# Mutating a nanobody against a bacterial zinc finger protein

Our target was a bacterial CHC2 zinc finger domain-containing protein.

Target sequence: MARIPDSEIERLRVEVSLARLVEASGVKLVQRGAEMVGACPFHADDTPSLSVSVAKNLFRCFGCDAGGGPIDWMMKREGVSFRHAVELLR

Starting nanobody, numbered sequentially along the chain: EVQLQASGGGFVQPGGSLRLSCAASGYFSYYFYMGWFRQAPGKEREFVSAIRINKSRKTYYADSVKGRFTISRDNSKNTVYLQMNSLRAEDTATYYCAPSAFKPRLDDEEYYAYWGQGTQVTVSS

Folding the sequences together gives this model.
Amino acid sequence: MARIPDSEIERLRVEVSLARLVEASGVKLVQRGAEMVGACPFHADDTPSLSVSVAKNLFRCFGCDAGGGPIDWMMKREGVSFRHAVELLR
Amino acid sequence: EVQLQASGGGFVQPGGSLRLSCAASGYFSYYFYMGWFRQAPGKEREFVSAIRINKSRKTYYADSVKGRFTISRDNSKNTVYLQMNSLRAEDTATYYCAPSAFKPRLDDEEYYAYWGQGTQVTVSS
């Protein structure tokens, strides 16, 4: 199976709004300085441990090992491979 | 843009050693794992090793390299290293590093979204 072109991967990483994906998952994001914060959906979380950088289009969770860009978010949220996540984001 | 630069490859005789480096630009703190994979001509990429970064240290190795390869990190330099000892001809490959956001599949290349340029390791007598 052919690998997905690097240019398509870069396009998705830059052009798919991570903040929008995060909010579509039911996570309320609140601006906190240069980043937005919310409750991480990937672990039990009574405090906001998920941080999203709009400028970098990246997330990280201080409470668990979740982090990356929109493709990584989709892979983790849906439990799917990189290729499947790319298809879902097209 | 996330840029991953693997370096330190070269030509070495069997039994020799090399140390690979993987430097990541400005986005290092948004990932919690770095993995090394290798690919020989005509073969699929195969997992070599992974290390947890930006949190407490954890390391993972493919069975074929356990005891010979050691993965390490220097978070202050945003760099991961692979010390390769007791090299064999079958270790000849292009070595790639990639970040991962998905721990359960650290040994599966299909769960790594971004790859840097590889560095060539050639083990020959």
């Amino acid at each position: 199976m052919a690998r997905i072109p690097d240019s398509e991967i870069e396009r998705l990483r830059v052009e798919v709004s991570l903040a929008r994906l995060v909010e579509a998952s039911g996570v309320k994001l609140v601006q906190r300085g240069a980043e937005m914060v919310g409750a991480c959906p990937f672990h039990a979380d009574d405090t906001p441990s998920l941080s999203v950088s709009v400028a970098k289009n990246l997330f990280r969770c201080f409470g668990c090992d979740a982090g990356g860009g929109p493709i990584d978010w989709m892979m983790k949220r849906e439990g799917v491979s990189f290729r499947h996540a790319v298809e879902l984001l097209r | 843009e996330v840029q991953l630069q693997a370096s330190g490859g070269g030509f070495v005789q069997p039994g020799g050693s090399l140390r690979l480096s993987c430097a990541a630009s400005g986005y290092f703190s948004y990932y919690f794992y770095m993995g090394w994979f290798r690919q020989a001509p005509g073969k699929e990429r195969e997992f070599v090793s992974a290390i947890r970064i930006n949190k407490s240290r954890k390391t993972y190795y493919a069975d074929s390299v356990k005891g010979r390869f050691t993965i390490s990190r220097d978070n202050s330099k945003n760099t991961v290293y692979l010390q390769m000892n007791s090299l064999r001809a079958e270790d000849t490959a292009t070595y790639y590093c990639a970040p991962s956001a998905f721990k359960p599949r650290l040994d599966d290349e299909e769960y790594y979204a971004y790859w840097g340029q590889g560095t060539q390791v050639t083990v020959s007598s």

All the structures and binding outcomes here were estimated by computation, and none has been measured.

## CDR1 and CDR2

We begin with Y27L, in the nanobody's CDR1, where Tyr27 lay against the target's Lys56 and Leu58. Grafting this mutation onto the starting design was predicted to improve its grip, so the mutant became the parent, the design against which the next mutants were built and judged. Leu27 kept only the contact with Leu58, and the binder's Ser29 lost a hydrogen bond to the target's Arg60. One leucine may simply have fitted well against another, but the contacts alone did not explain the gain.

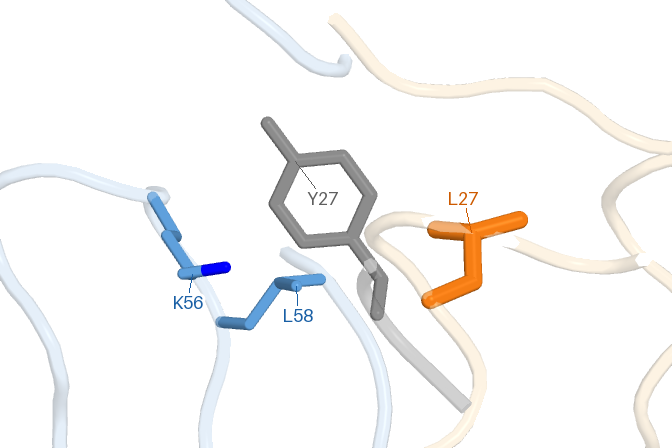
Y27L beside the target's Lys56 and Leu58, with the old side chain in gray, the new one in orange and target residues in blue. The close-ups each come from a single predicted structure, whose polar contacts are dashed; the discussion ignores those that don't recur across predictions.

Over in CDR2, N54R replaced an asparagine that had no consistent contact with the target. This mutation was predicted to disfavor binding, and the parent stayed. Arg54 did form a hydrogen bond to the backbone of the target's Cys61. But the binder's Lys55 lost its salt bridge to Asp65 and its bond to the Cys64 backbone, while Phe32 came away from Arg60. The long arginine apparently gained its bond at its neighbors' expense.

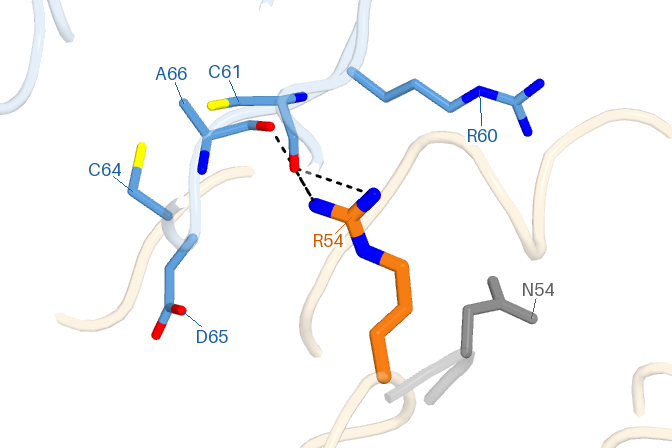
N54R with the target's Arg60, Cys61, Cys64, Asp65 and Ala66.

The next mutant combined L27I, Y31F and, in CDR3, Y114R. In the parent, Leu27 touched the target's Leu58, Tyr31 lay over Gly67 and Gly68 and hydrogen-bonded to Asp72, and Tyr114 rested on Ile9 and Arg13. When these mutations were introduced, predicted binding declined. Ile27 only grazed Leu58, Phe31 had no hydroxyl to offer Asp72, and Arg114 put a positive charge beside Arg13. Elsewhere in the binder, Ser29 regained its bond to Arg60 and Ala113 lost touch with Ile71. Any of the three mutations could have contributed to the decline.

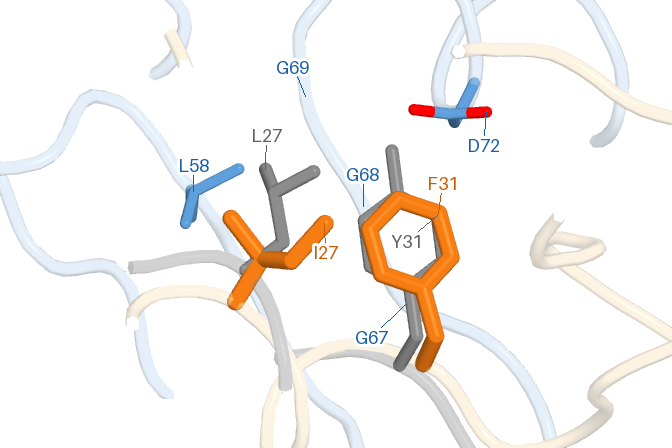
Y31F and L27I with the target's Leu58, Gly67, Gly68, Gly69 and Asp72.

Then came Y33R, at a CDR1 tyrosine that both leaned on the target's Asp65 and hydrogen-bonded to it. The computed result was much weaker binding, with no reliable placement of the nanobody on the target. You might have expected arginine to pair well with an aspartate. However, the binder's Arg52 and Lys55 already formed salt bridges there, so another positive charge may have crowded the site while also removing a useful ring.

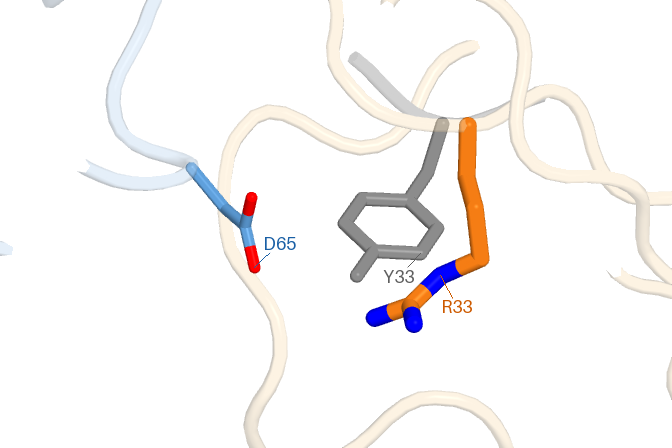
Y33R next to the target's Asp65.

## Aromatic residues across the loops

Y30D, Y111L and Y114R were tried together. The binder's Tyr30 nestled among the target's Ser53, Lys56, Leu58, Phe59 and Arg60, hydrogen-bonded to Glu35, and paired its backbone with that of Gly68. In CDR3, Tyr111 covered Val80 and Ser81, and Tyr114 met Ile9 and Arg13. The predicted verdict was strongly destabilizing, and the complex could not be modelled with confidence. Putting a short acid into that broad site near Glu35 was a plausible cause, though the other two mutations could have shared the blame.

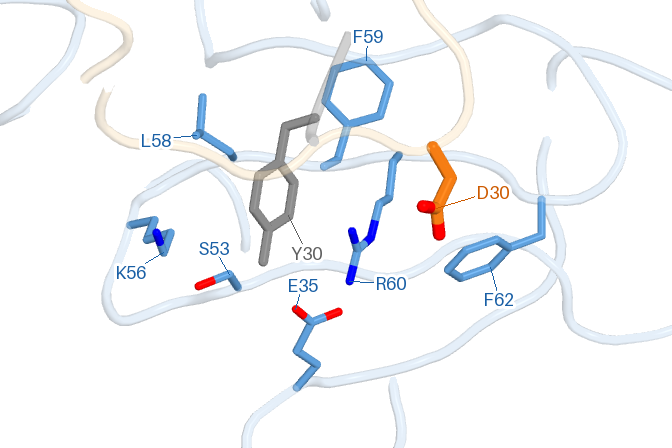
Y30D, with the mutant laid onto the parent's pose, among the target's Glu35, Ser53, Lys56, Leu58, Phe59, Arg60 and Phe62.

Another mutant carried Y31F, K55G and Y111F. Recall that Tyr31 bonded to the target's Asp72, Lys55 held Asp65 and the Cys64 backbone, and Tyr111 sat on Val80 and Ser81. Grafting this set onto the parent greatly loosened its predicted grip, leaving no trustworthy pose. Both rings remained, but their hydroxyls and the whole lysine side chain were gone. Weakening the hold on both target aspartates at once may have been too costly, although no mutant separated these effects.

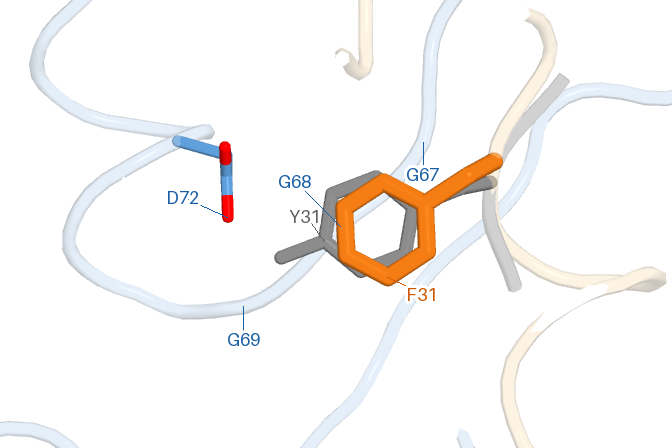
Y31F near the target's Gly67, Gly68, Gly69 and Asp72.

Y33F removed just the hydroxyl from the binder tyrosine that packed against the target's Asp65 and bonded to it. In the prediction, this disfavored binding. Phe33 still rested on Asp65, but the hydrogen bond had vanished, and the binder's Ala113 also slipped off Ile71. This suggested that the ring alone was not enough, and that the buried face of Asp65 benefited from a polar partner here.

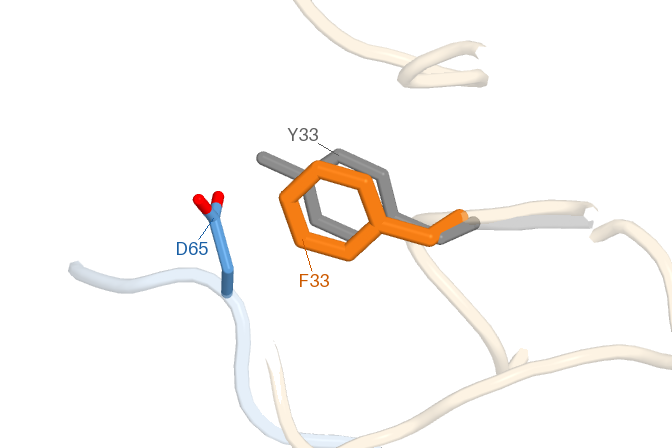
Y33F against the target's Asp65.

Y111R changed only the CDR3 tyrosine lying on the target's Val80 and Ser81. When it was introduced into the parent, modelled binding declined. Arg111 gave up both of those contacts and merely brushed Met75. A flexible, charged side chain was probably a poor substitute for a flat ring on this uncharged patch.

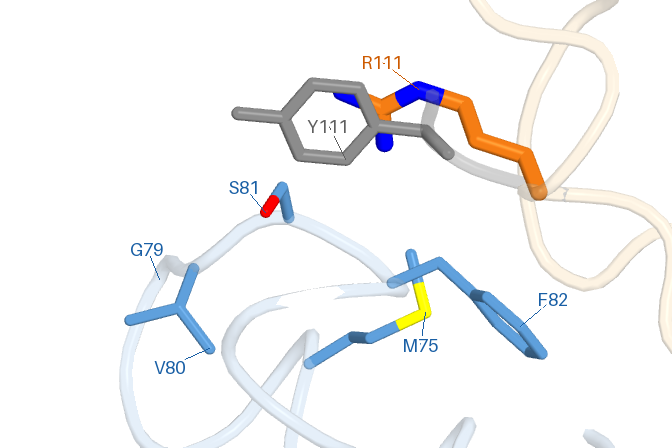
Y111R with the target's Met75, Gly79, Val80, Ser81 and Phe82.

Back in CDR1, Y31S replaced the tyrosine that covered the target's Gly67 and Gly68 and reached Asp72. Far weaker binding was computed for this mutant, and no dependable pose emerged. Serine also has a hydroxyl, but holds it much closer to the backbone. Glycines leave the target's main chain exposed for a ring to lie on, and serine presumably could neither cover that surface nor stretch to the aspartate.

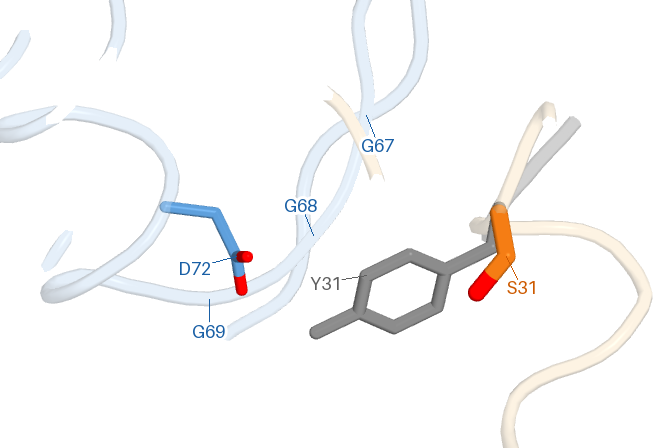
Y31S with the target's Gly67, Gly68, Gly69 and Asp72.

Y30I, Y31F and F32Y altered consecutive CDR1 residues. Tyr30 occupied the site around the target's Leu58 and bonded to Glu35, Tyr31 bonded to Asp72, and Phe32 lay against Arg60, Asp65 and Ala66. The combination was predicted to be severely destabilizing, with the binder's position left uncertain. It took away the ring at 30 and the hydroxyl at 31, and added a hydroxyl at 32. We could not single out a culprit, but this closely fitted stretch seemed to tolerate little rearrangement.

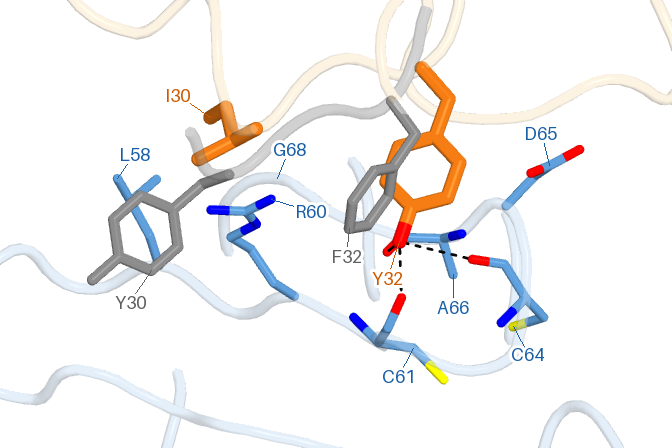
Y30I and F32Y with the target's Leu58, Arg60, Cys61, Cys64, Asp65, Ala66 and Gly68.

## CDR3 and the target's helices, with CDR1 revisited

Now consider E109M, E110D and A113S, all in CDR3. Glu109 had no stable contact, Glu110 made a backbone-to-backbone hydrogen bond with the target's Phe82, and Ala113 packed against Ile71 and Phe82. Grafting all three onto the parent improved its predicted grip, and this mutant became the new parent, still carrying Y27L.

Met109 remained out of steady contact, and Asp110 preserved the backbone bond. Ser113 left Ile71 but stayed on Phe82, adding a hydrogen bond to Asp72 and, through its backbone, another to Arg13. A small polar side chain at the edge of a hydrophobic patch was an appealing explanation, but A113S was never tested alone, so the credit belonged to the set.

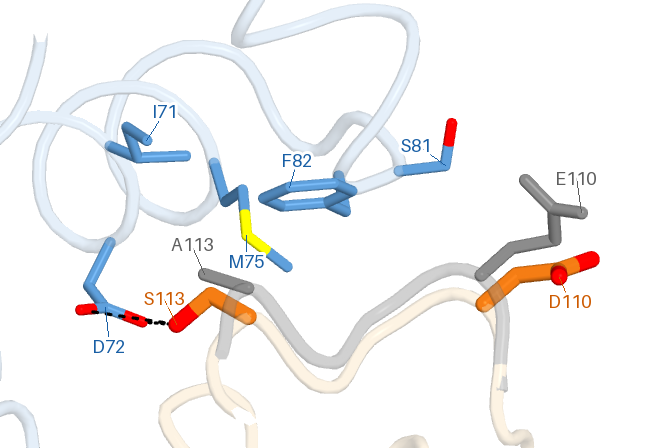
A113S and E110D with the target's Ile71, Asp72, Met75, Ser81 and Phe82.

On this parent, Y33G removed the entire side chain that packed on and bonded to the target's Asp65. The mutation was predicted to disfavor binding heavily, and no convincing complex was found. Glycine offered neither ring nor hydroxyl, and may also have loosened the loop. Taken with the arginine and phenylalanine mutants, this pointed to a need for both parts of the tyrosine.

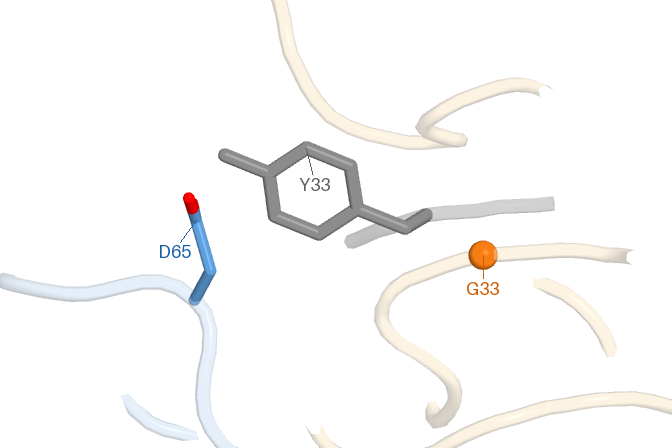
Y33G beside the target's Asp65.

G26S, Y111M and Y114D came as a group. The binder's Gly26 only just reached the target's Leu58, Tyr111 now lay across Met75, Val80 and Ser81, and Tyr114 leaned on Arg13. When these were introduced, predicted binding fell sharply and the pose became unreliable. An aspartate near Arg13 might sound attractive, but any benefit failed to rescue this mutant. The loss of both CDR3 rings was a likely factor, though an effect of Ser26 could not be excluded.

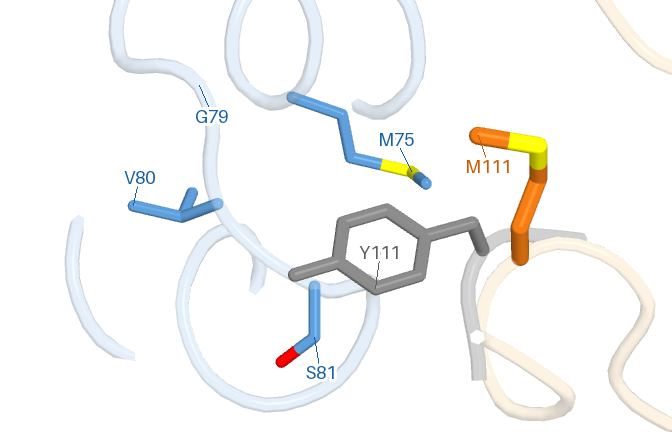
Y111M, with the mutant laid onto the parent's pose, near the target's Met75, Gly79, Val80 and Ser81.

Y111N, on its own, put a small amide in place of the ring spanning the target's Met75, Val80 and Ser81. The computation gave much weaker binding. Asn111 made only glancing contact with Met75 and none with the other two. As with arginine, a polar side chain without a ring seemed unable to cover this surface.

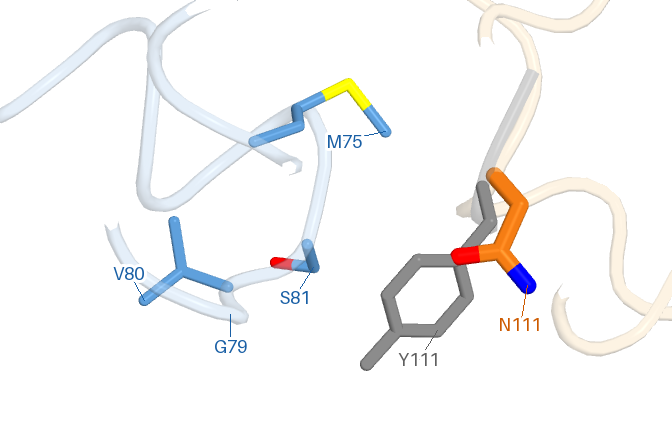
Y111N with the target's Met75, Gly79, Val80 and Ser81.

P104D changed a CDR3 proline that had no lasting contact with the target. The predicted verdict was stabilizing, and the mutation was carried into a new parent. Asp104 made no steady contact either, but the binder's Ser113 now packed against the target's Ile71. Replacing a rigid proline may have let the loop settle differently, although the contacts offered little more by way of explanation.

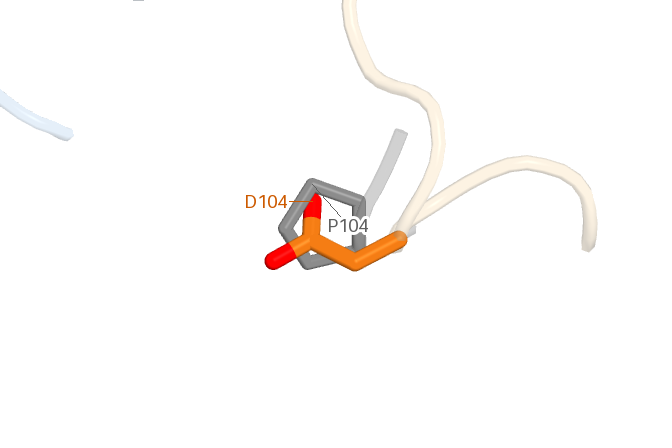
P104D, with no target residue close enough to be drawn.

S29D altered a CDR1 serine whose backbone was hydrogen-bonded to the target's Arg60. Grafting it onto the parent left the predicted grip about the same, so it was not kept. Asp29 made the same backbone bond and formed no salt bridge with the arginine. Because the contact ran through the main chain, the side chain probably mattered little.

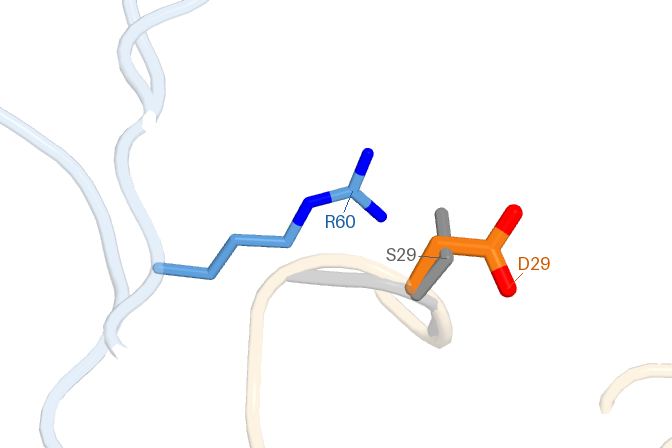
S29D next to the target's Arg60.

## The interface as a whole

The best design carried Y27L, P104D, E109M, E110D and A113S. It was predicted to bind far better than the starting nanobody, and its interface was modelled with confidence.

Its sequence: EVQLQASGGGFVQPGGSLRLSCAASGLFSYYFYMGWFRQAPGKEREFVSAIRINKSRKTYYADSVKGRFTISRDNSKNTVYLQMNSLRAEDTATYYCAPSAFKDRLDDMDYYSYWGQGTQVTVSS

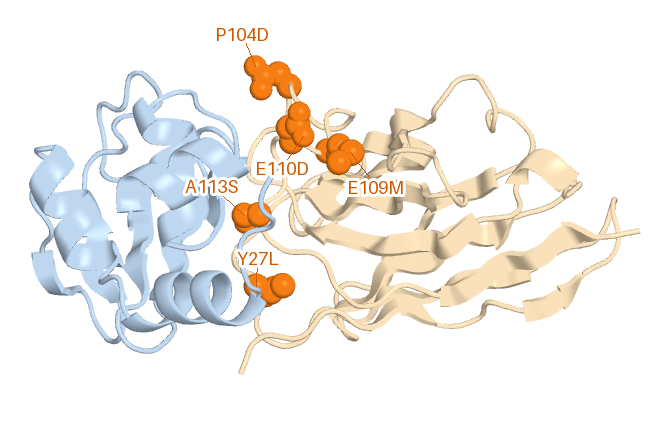
The whole final complex, with the target in pale blue, the binder in pale orange and the side chains that differ from the start as orange spheres.

So what did this target want? The predictions favored an aromatic run in the binder's CDR1: Tyr30 in the site around Leu58 and Glu35, Tyr31 over the glycines and bonded to Asp72, Phe32 against Arg60 through Ala66, and Tyr33 on Asp65. The evidence was most direct at 31 and 33, since 30 and 32 changed only in combinations. The target's Asp65 also took salt bridges from the binder's Arg52 and Lys55.

In CDR3, the predictions favored tyrosine at 111 over the target's Val80 and Ser81, a backbone bond from position 110 to Phe82, and a small residue at 113, where serine could also reach Asp72. The binder's Phe102 rested on Met75 and Lys76, and Tyr114 on Arg13. The predictions argued against shrinking the interface tyrosines, removing the hydroxyl at 33, or placing arginine at 33, 54 or 111. The predicted gains all came from leaving that core intact and adjusting the positions around it.